# A helical minibinder on a MarR family regulator

The starting design was a 63-residue minibinder that laid two helices against a MarR family transcriptional regulator from the unclassified Parcubacteria group.

Target sequence: MTMDILSESIVIKFGRVQKKLSAFYDRAFDPFHLTLAQFLLLVVLFERNGRTVKEFGATLGLKGGAITPLLDQLERKGYIERRSDQFDRRAVQIMLTEQGRLSEQALRDLFEETNDKISRLLQAKFRKEDVELLAQMVGYVDFSL

Starting design: DDDDDDDEEEEEFEEVQFIYTGASRILAKRSKKGNENASFMIIIYEILFKLTQFYFKLLRQQQ

Predicted structure:
Amino acid sequence: MTMDILSESIVIKFGRVQKKLSAFYDRAFDPFHLTLAQFLLLVVLFERNGRTVKEFGATLGLKGGAITPLLDQLERKGYIERRSDQFDRRAVQIMLTEQGRLSEQALRDLFEETNDKISRLLQAKFRKEDVELLAQMVGYVDFSL
Amino acid sequence: DDDDDDDEEEEEFEEVQFIYTGASRILAKRSKKGNENASFMIIIYEILFKLTQFYFKLLRQQQ
């Protein structure tokens, strides 16, 4: 009873933090017409070009059904293209376009700048030591169910 | 109706896990070099992921 109320309050407050973080990044990425999620997919290709949808899923912990719409959006925006695999016509390779390759450094810089701004805003309200203690407490609770 | 709720909850959990995994990959290099902002945000993402994971496990127990 009391623990249920407390648990719900904590989740609601962190849900608000998540929404604010997402909005902050999405606003920062607006000049590139990207969301944070789309940028993070691009990062997988920045690390190694030529990935299948299965490889995205393995790297990011997403199902293929969640990845395909994001890739469709990135393709429409000119950041990626699909190419058929030479050895398996059903194995589509995801490749950066020239626009995608040329955008890498600016996008990385923007993410880091935005991350720095968010970090400073949060540290004005939360001491690092308190956040570290919370992380330890949350990590100690067994969430394996 | 239950399928829609389950799909939406699983998609939200996957999104949080995806953001944590992706952001941590970018920030880890800077954090190892002593960048305090990168280190702090990795901790924030860890907290968000763990609490979201706890919330979804709690919801599944209330079937």

In helix 1, binder F18 rested among target A37, L40, L60 and L62, and binder I26 met target F39, V43 and F111, with salt bridges on either side. Helix 2 presented a nonpolar stripe, including F40, M41, I44, I47, L48 and L51, to helices near both ends of the target chain.

All structures and binding outcomes here were computed, and none was measured. Each mutant was compared with the baseline, the best design up to that point.

## Helix 2 and its neighbours on helix 1

For Q61->K, predicted binding stayed about level. Near the end of helix 2, lysine rested against target L145, which glutamine had only grazed. The closer contact brought no evident benefit, and the edit was not kept.

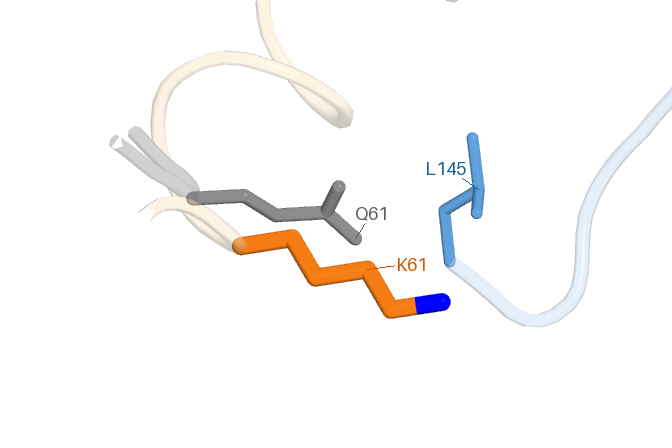
Q61->K beside target L145, with the old side chain gray, the new one orange and the target residue blue. In every panel, a dashed line is a polar contact in that particular model; only those that persist from model to model count as bonds in the text.

With F18->M, F40->L and K57->R, the binder was predicted to grip the target far worse. F18 had occupied its nonpolar pocket, F40 had lain among target S119, L122, Q123, K128 and V131, and K57 had touched target L145. The mutant could not be placed reliably. Losing both aromatic rings may have left hollows, but no single edit could be blamed.

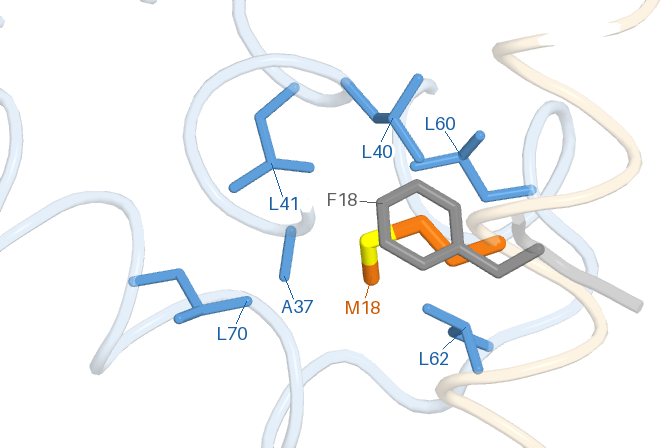
F18->M among target A37, L40, L41, L60, L62 and L70.

R30->H left modelled binding essentially unchanged. On helix 1, histidine still touched target E112 but gave up arginine's salt bridges to E112 and D116. Binder K29 paired with target E47, and binder N35 hydrogen-bonded to target E112, perhaps in compensation. The baseline kept R30.

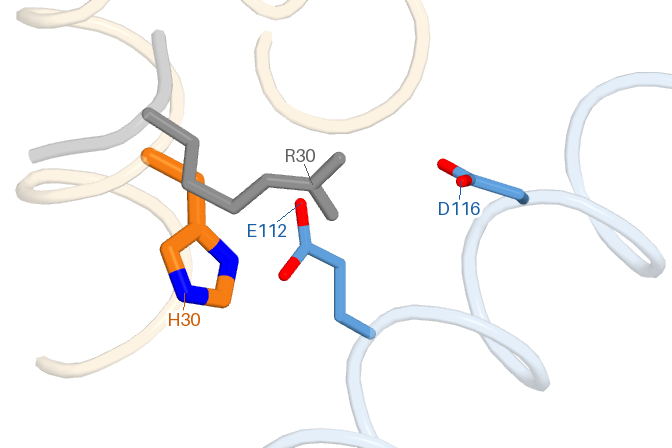
R30->H beside target E112 and D116.

When A23->Q, I47->Y and T52->H were built in, the target was expected to find the binder a much looser partner. I47 had fitted among target F14, V131, L134 and A135, whereas A23 had only brushed target L40 and F111, and T52 had lacked a steady partner. No dependable pose emerged. All three side chains grew, so crowding was plausible, though their effects could not be separated.

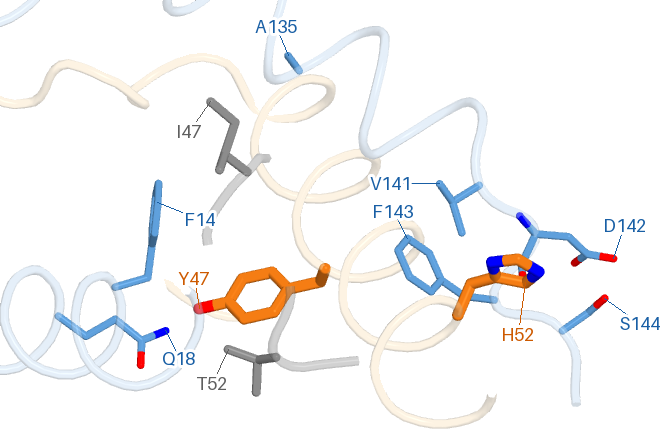
I47->Y and T52->H, laid onto the earlier pose, with target residues including F14, Q18, A135 and F143.

For K50->N, computed binding held roughly steady. The shorter, neutral side chain still reached target V138 from helix 2, suggesting that this contact needed no positive charge. Some packing lapsed elsewhere, including binder I47 against target F14, and the edit was set aside.

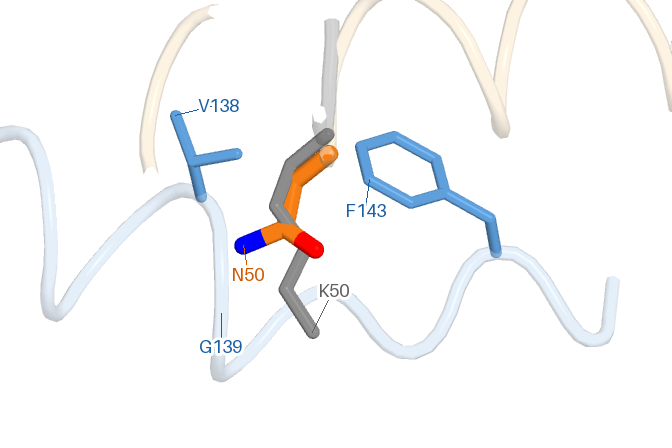
K50->N near target V138, G139 and F143.

With K57->R alone, the predicted grip was about the same. Arginine lost lysine's contact with target L145, while binder F54 found target V11. The edit was not kept, but it suggested that the earlier triple mutant had suffered mainly at position 18, position 40 or both.

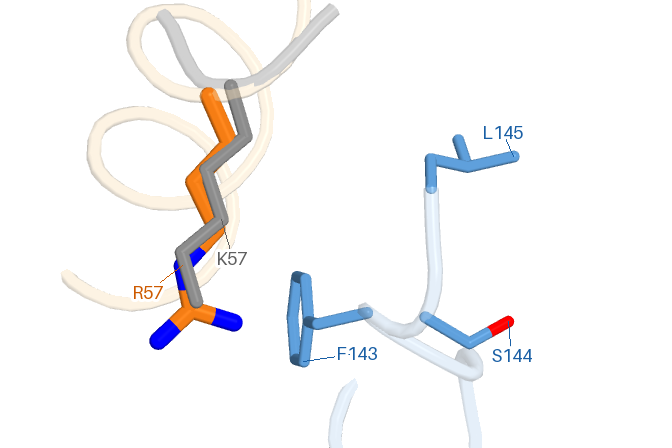
K57->R near target F143, S144 and L145.

L51->I made little difference to predicted binding. Isoleucine preserved the contacts with target F14 and V138 and exchanged target I10 for V11. This part of helix 2 apparently accepted either branching pattern in a nonpolar residue of this size. The starting design remained the baseline.

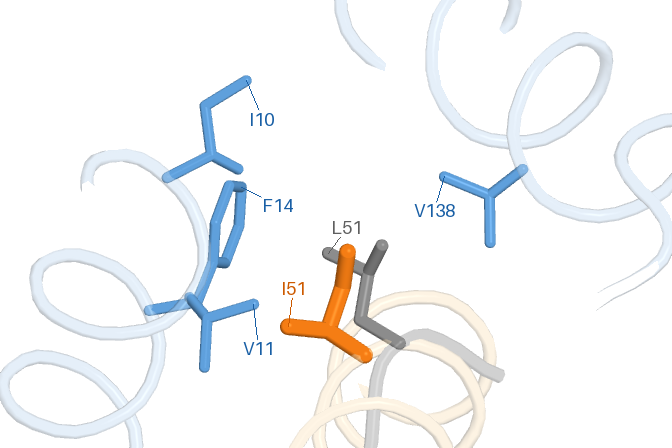
L51->I among target I10, V11, F14 and V138.

## The nonpolar pockets and their rims

Engineering in F18->Y made the binder a looser partner in the prediction. Phenylalanine had nestled against target A37, L40, L60 and L62, and the tyrosine mutant had no trustworthy placement. The added hydroxyl was probably unwelcome: burying a polar group strips away its water, and these target side chains offered no hydrogen bond in return.

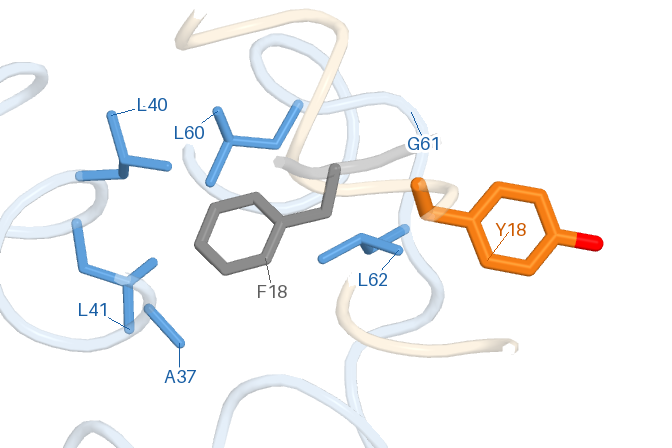
F18->Y among target A37, L40, L41, L60, G61 and L62.

For K57->I, expected binding stayed put. Isoleucine leaned on target F143 in place of L145, and binder E14 lost touch with target K63. With lysine, arginine and isoleucine faring alike, this outlying position seemed to contribute little, and the baseline stood.

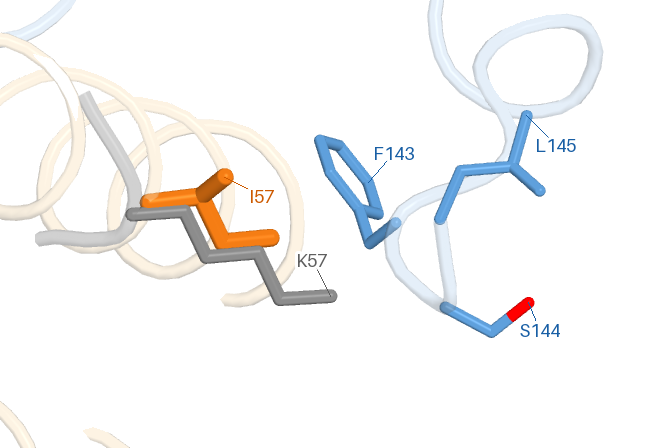
K57->I near target F143, S144 and L145.

With M41->N, the modelled grip became far worse. Methionine had extended from helix 2 to target N115, I118 and S119, and the mutant gave no reliable arrangement. Shorter and more polar, asparagine probably could not fill that space or cover target I118. Polar neighbours alone were a poor guide to what the site preferred.

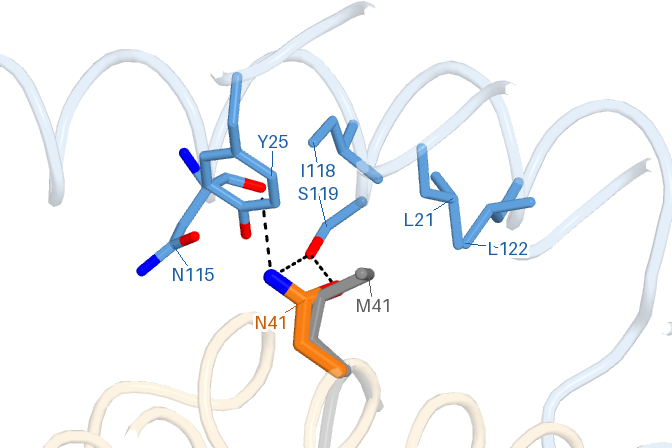
M41->N among target L21, Y25, N115, I118, S119 and L122.

R25->Y left computed binding much as it was. Arginine had formed a salt bridge with target E47 and touched target T59, whereas tyrosine only skimmed E47. Among other shifts, binder I26 gained target L40 and binder T21 lost target L60. This helix 1 salt bridge appeared dispensable on its own, and the edit was not adopted.

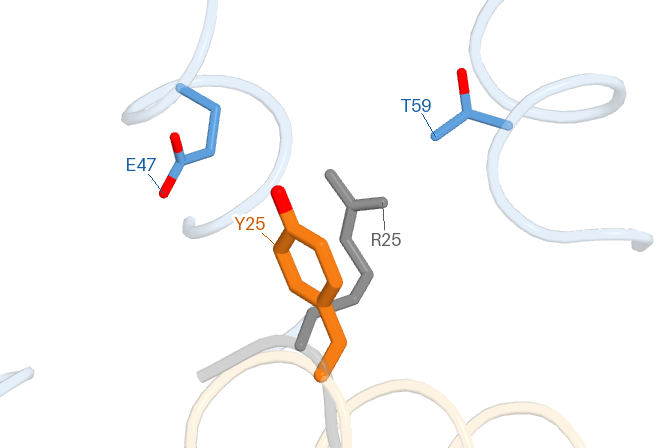
R25->Y beside target E47 and T59.

Once L48->N, Q53->L and K57->I were introduced, the target was predicted to find the binder a looser partner. N48 hydrogen-bonded to target Q18 but surrendered leucine's packing against target F14. Position 53, previously unengaged, just grazed target F143, and I57 touched it as well as L145. The salt bridge from binder E10 to target K63 disappeared. Since K57->I had been neutral alone, lost nonpolar contact at position 48 was a reasonable but unproven explanation.

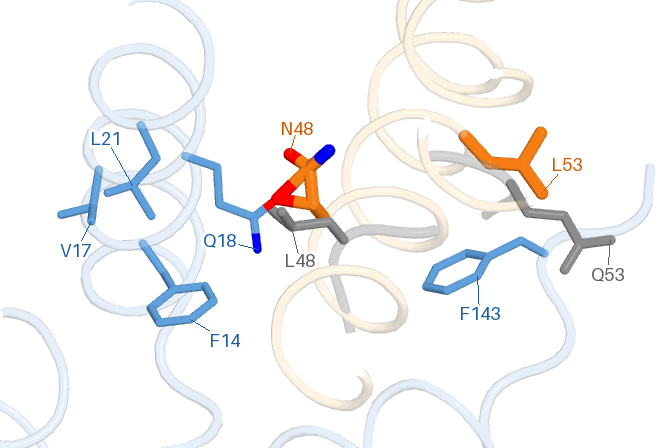
L48->N and Q53->L with target F14, V17, Q18, L21 and F143.

## The face of helix 1 and the middle of helix 2

For E14->M, R25->Y and R30->H together, predicted binding went down. M14 lost glutamate's contact with target K63 and scarcely reached target L62. Binder Y25 only brushed target T59, while H30 hydrogen-bonded to target E47 instead of engaging E112 and D116. The salt bridges of both arginines were gone, as was that of binder E10. Losses tolerated singly may have added up, though E14->M was never tested alone. The baseline was still the starting design.

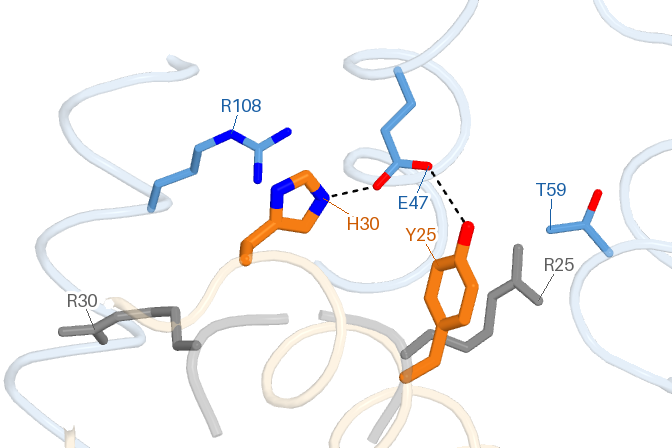
R30->H and R25->Y near target E47, T59 and R108, with the old binder laid onto the new pose.

With V16->L, the binder was predicted to grip the target far better. Valine had hardly reached target Q18, but the longer leucine settled against it. Along helix 1, binder E15 and I19 gained target A37, and I19 also gained target L40, although binder T21 left target L60 and binder R25 lost its salt bridge. One extra carbon seemed to seat this stretch of helix more snugly. This mutant became the baseline.

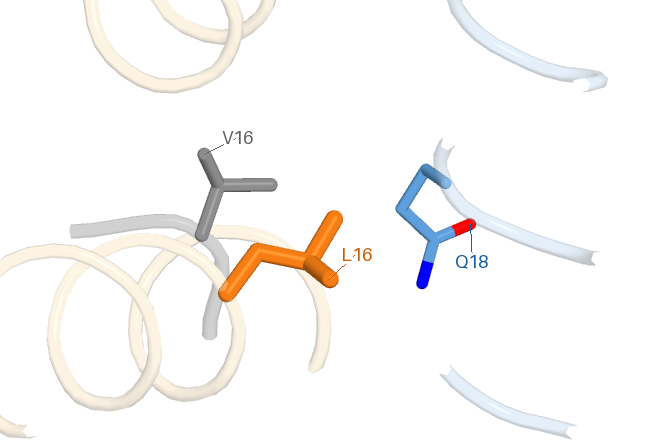
V16->L beside target Q18.

I43->L left modelled binding about equal to that of the new baseline. On helix 2, leucine retained the contacts with target V131 and E132 but not K128. Either isomer apparently covered enough of this partly charged surface, and I43 stayed.

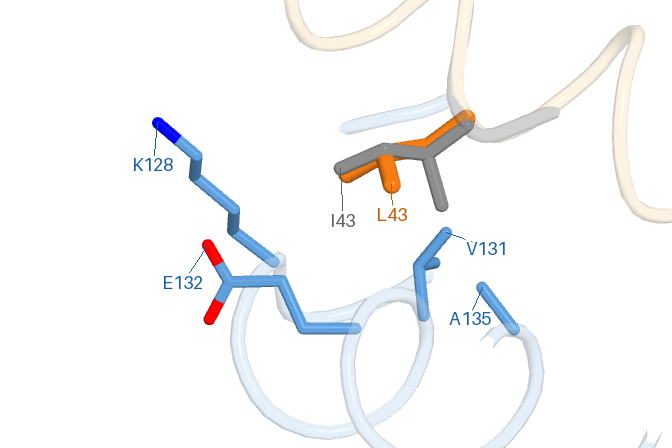
I43->L near target K128, V131, E132 and A135.

When F18->L, A23->S and F49->L were added, the target was expected to find the binder a tighter partner. L18 kept target A37, L40, L41 and L60 while releasing L62. S23 pressed on target F111, which alanine had only grazed, and position 49 had no steady contact before or after. Binder E14 gained hydrogen bonds to the backbone of target G64, G65 and A66, where amide groups would suit a carboxylate. The smaller residue at position 18 may have eased that approach, but no edit was isolated. All three were carried forward.

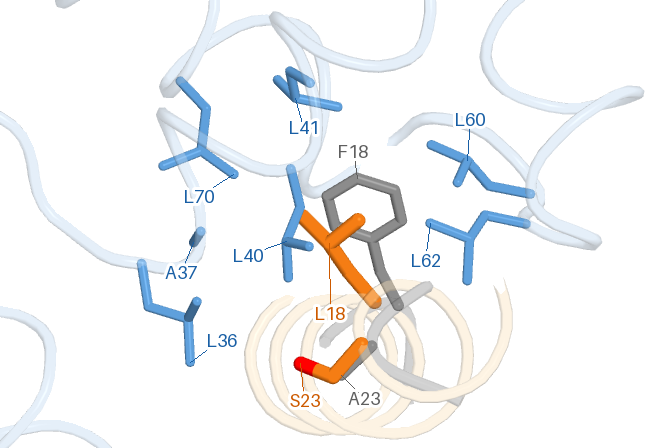
F18->L and A23->S with target residues including A37, L40, L41, L60 and L62.

## The interface as a whole

The best design combined V16->L, F18->L, A23->S and F49->L. Its interface was modelled with confidence, and its predicted binding was far better than that of the start.

Final design: DDDDDDDEEEEEFEELQLIYTGSSRILAKRSKKGNENASFMIIIYEILLKLTQFYFKLLRQQQ

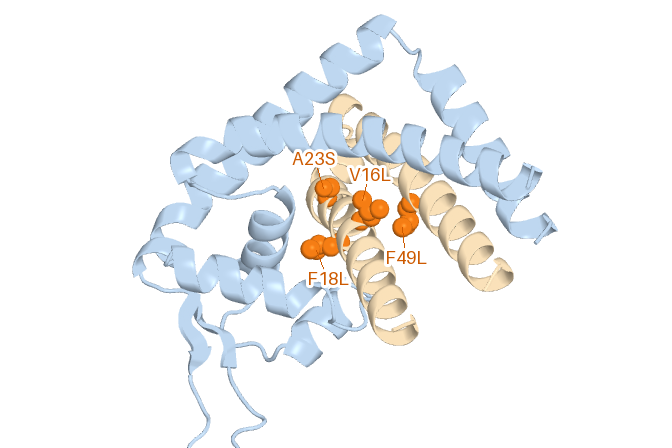
The final complex, with the target pale blue, the binder pale orange and the side chains that differ from the start as orange spheres.

On helix 1, the predictions favored leucine at position 16, long enough to reach target Q18, and a nonpolar residue at position 18 for the pocket around target L40 and L60. The best design also set E14 against the target's K63 to A66 backbone and gathered S23, I26 and L27 around target F111.

On helix 2, they favored keeping methionine at position 41 and, less certainly because the evidence came from combined edits, the nonpolar F40, I47 and L48. Positions 43 and 51 accepted leucine or isoleucine, and positions 50, 57 and 61 were indifferent to the single edits tried.

The predictions argued against a hydroxyl on the ring at binder position 18 and a short polar residue at position 41. More tentatively, they discouraged extra bulk at positions 23 and 47, and removing several of helix 1's charged contacts at once.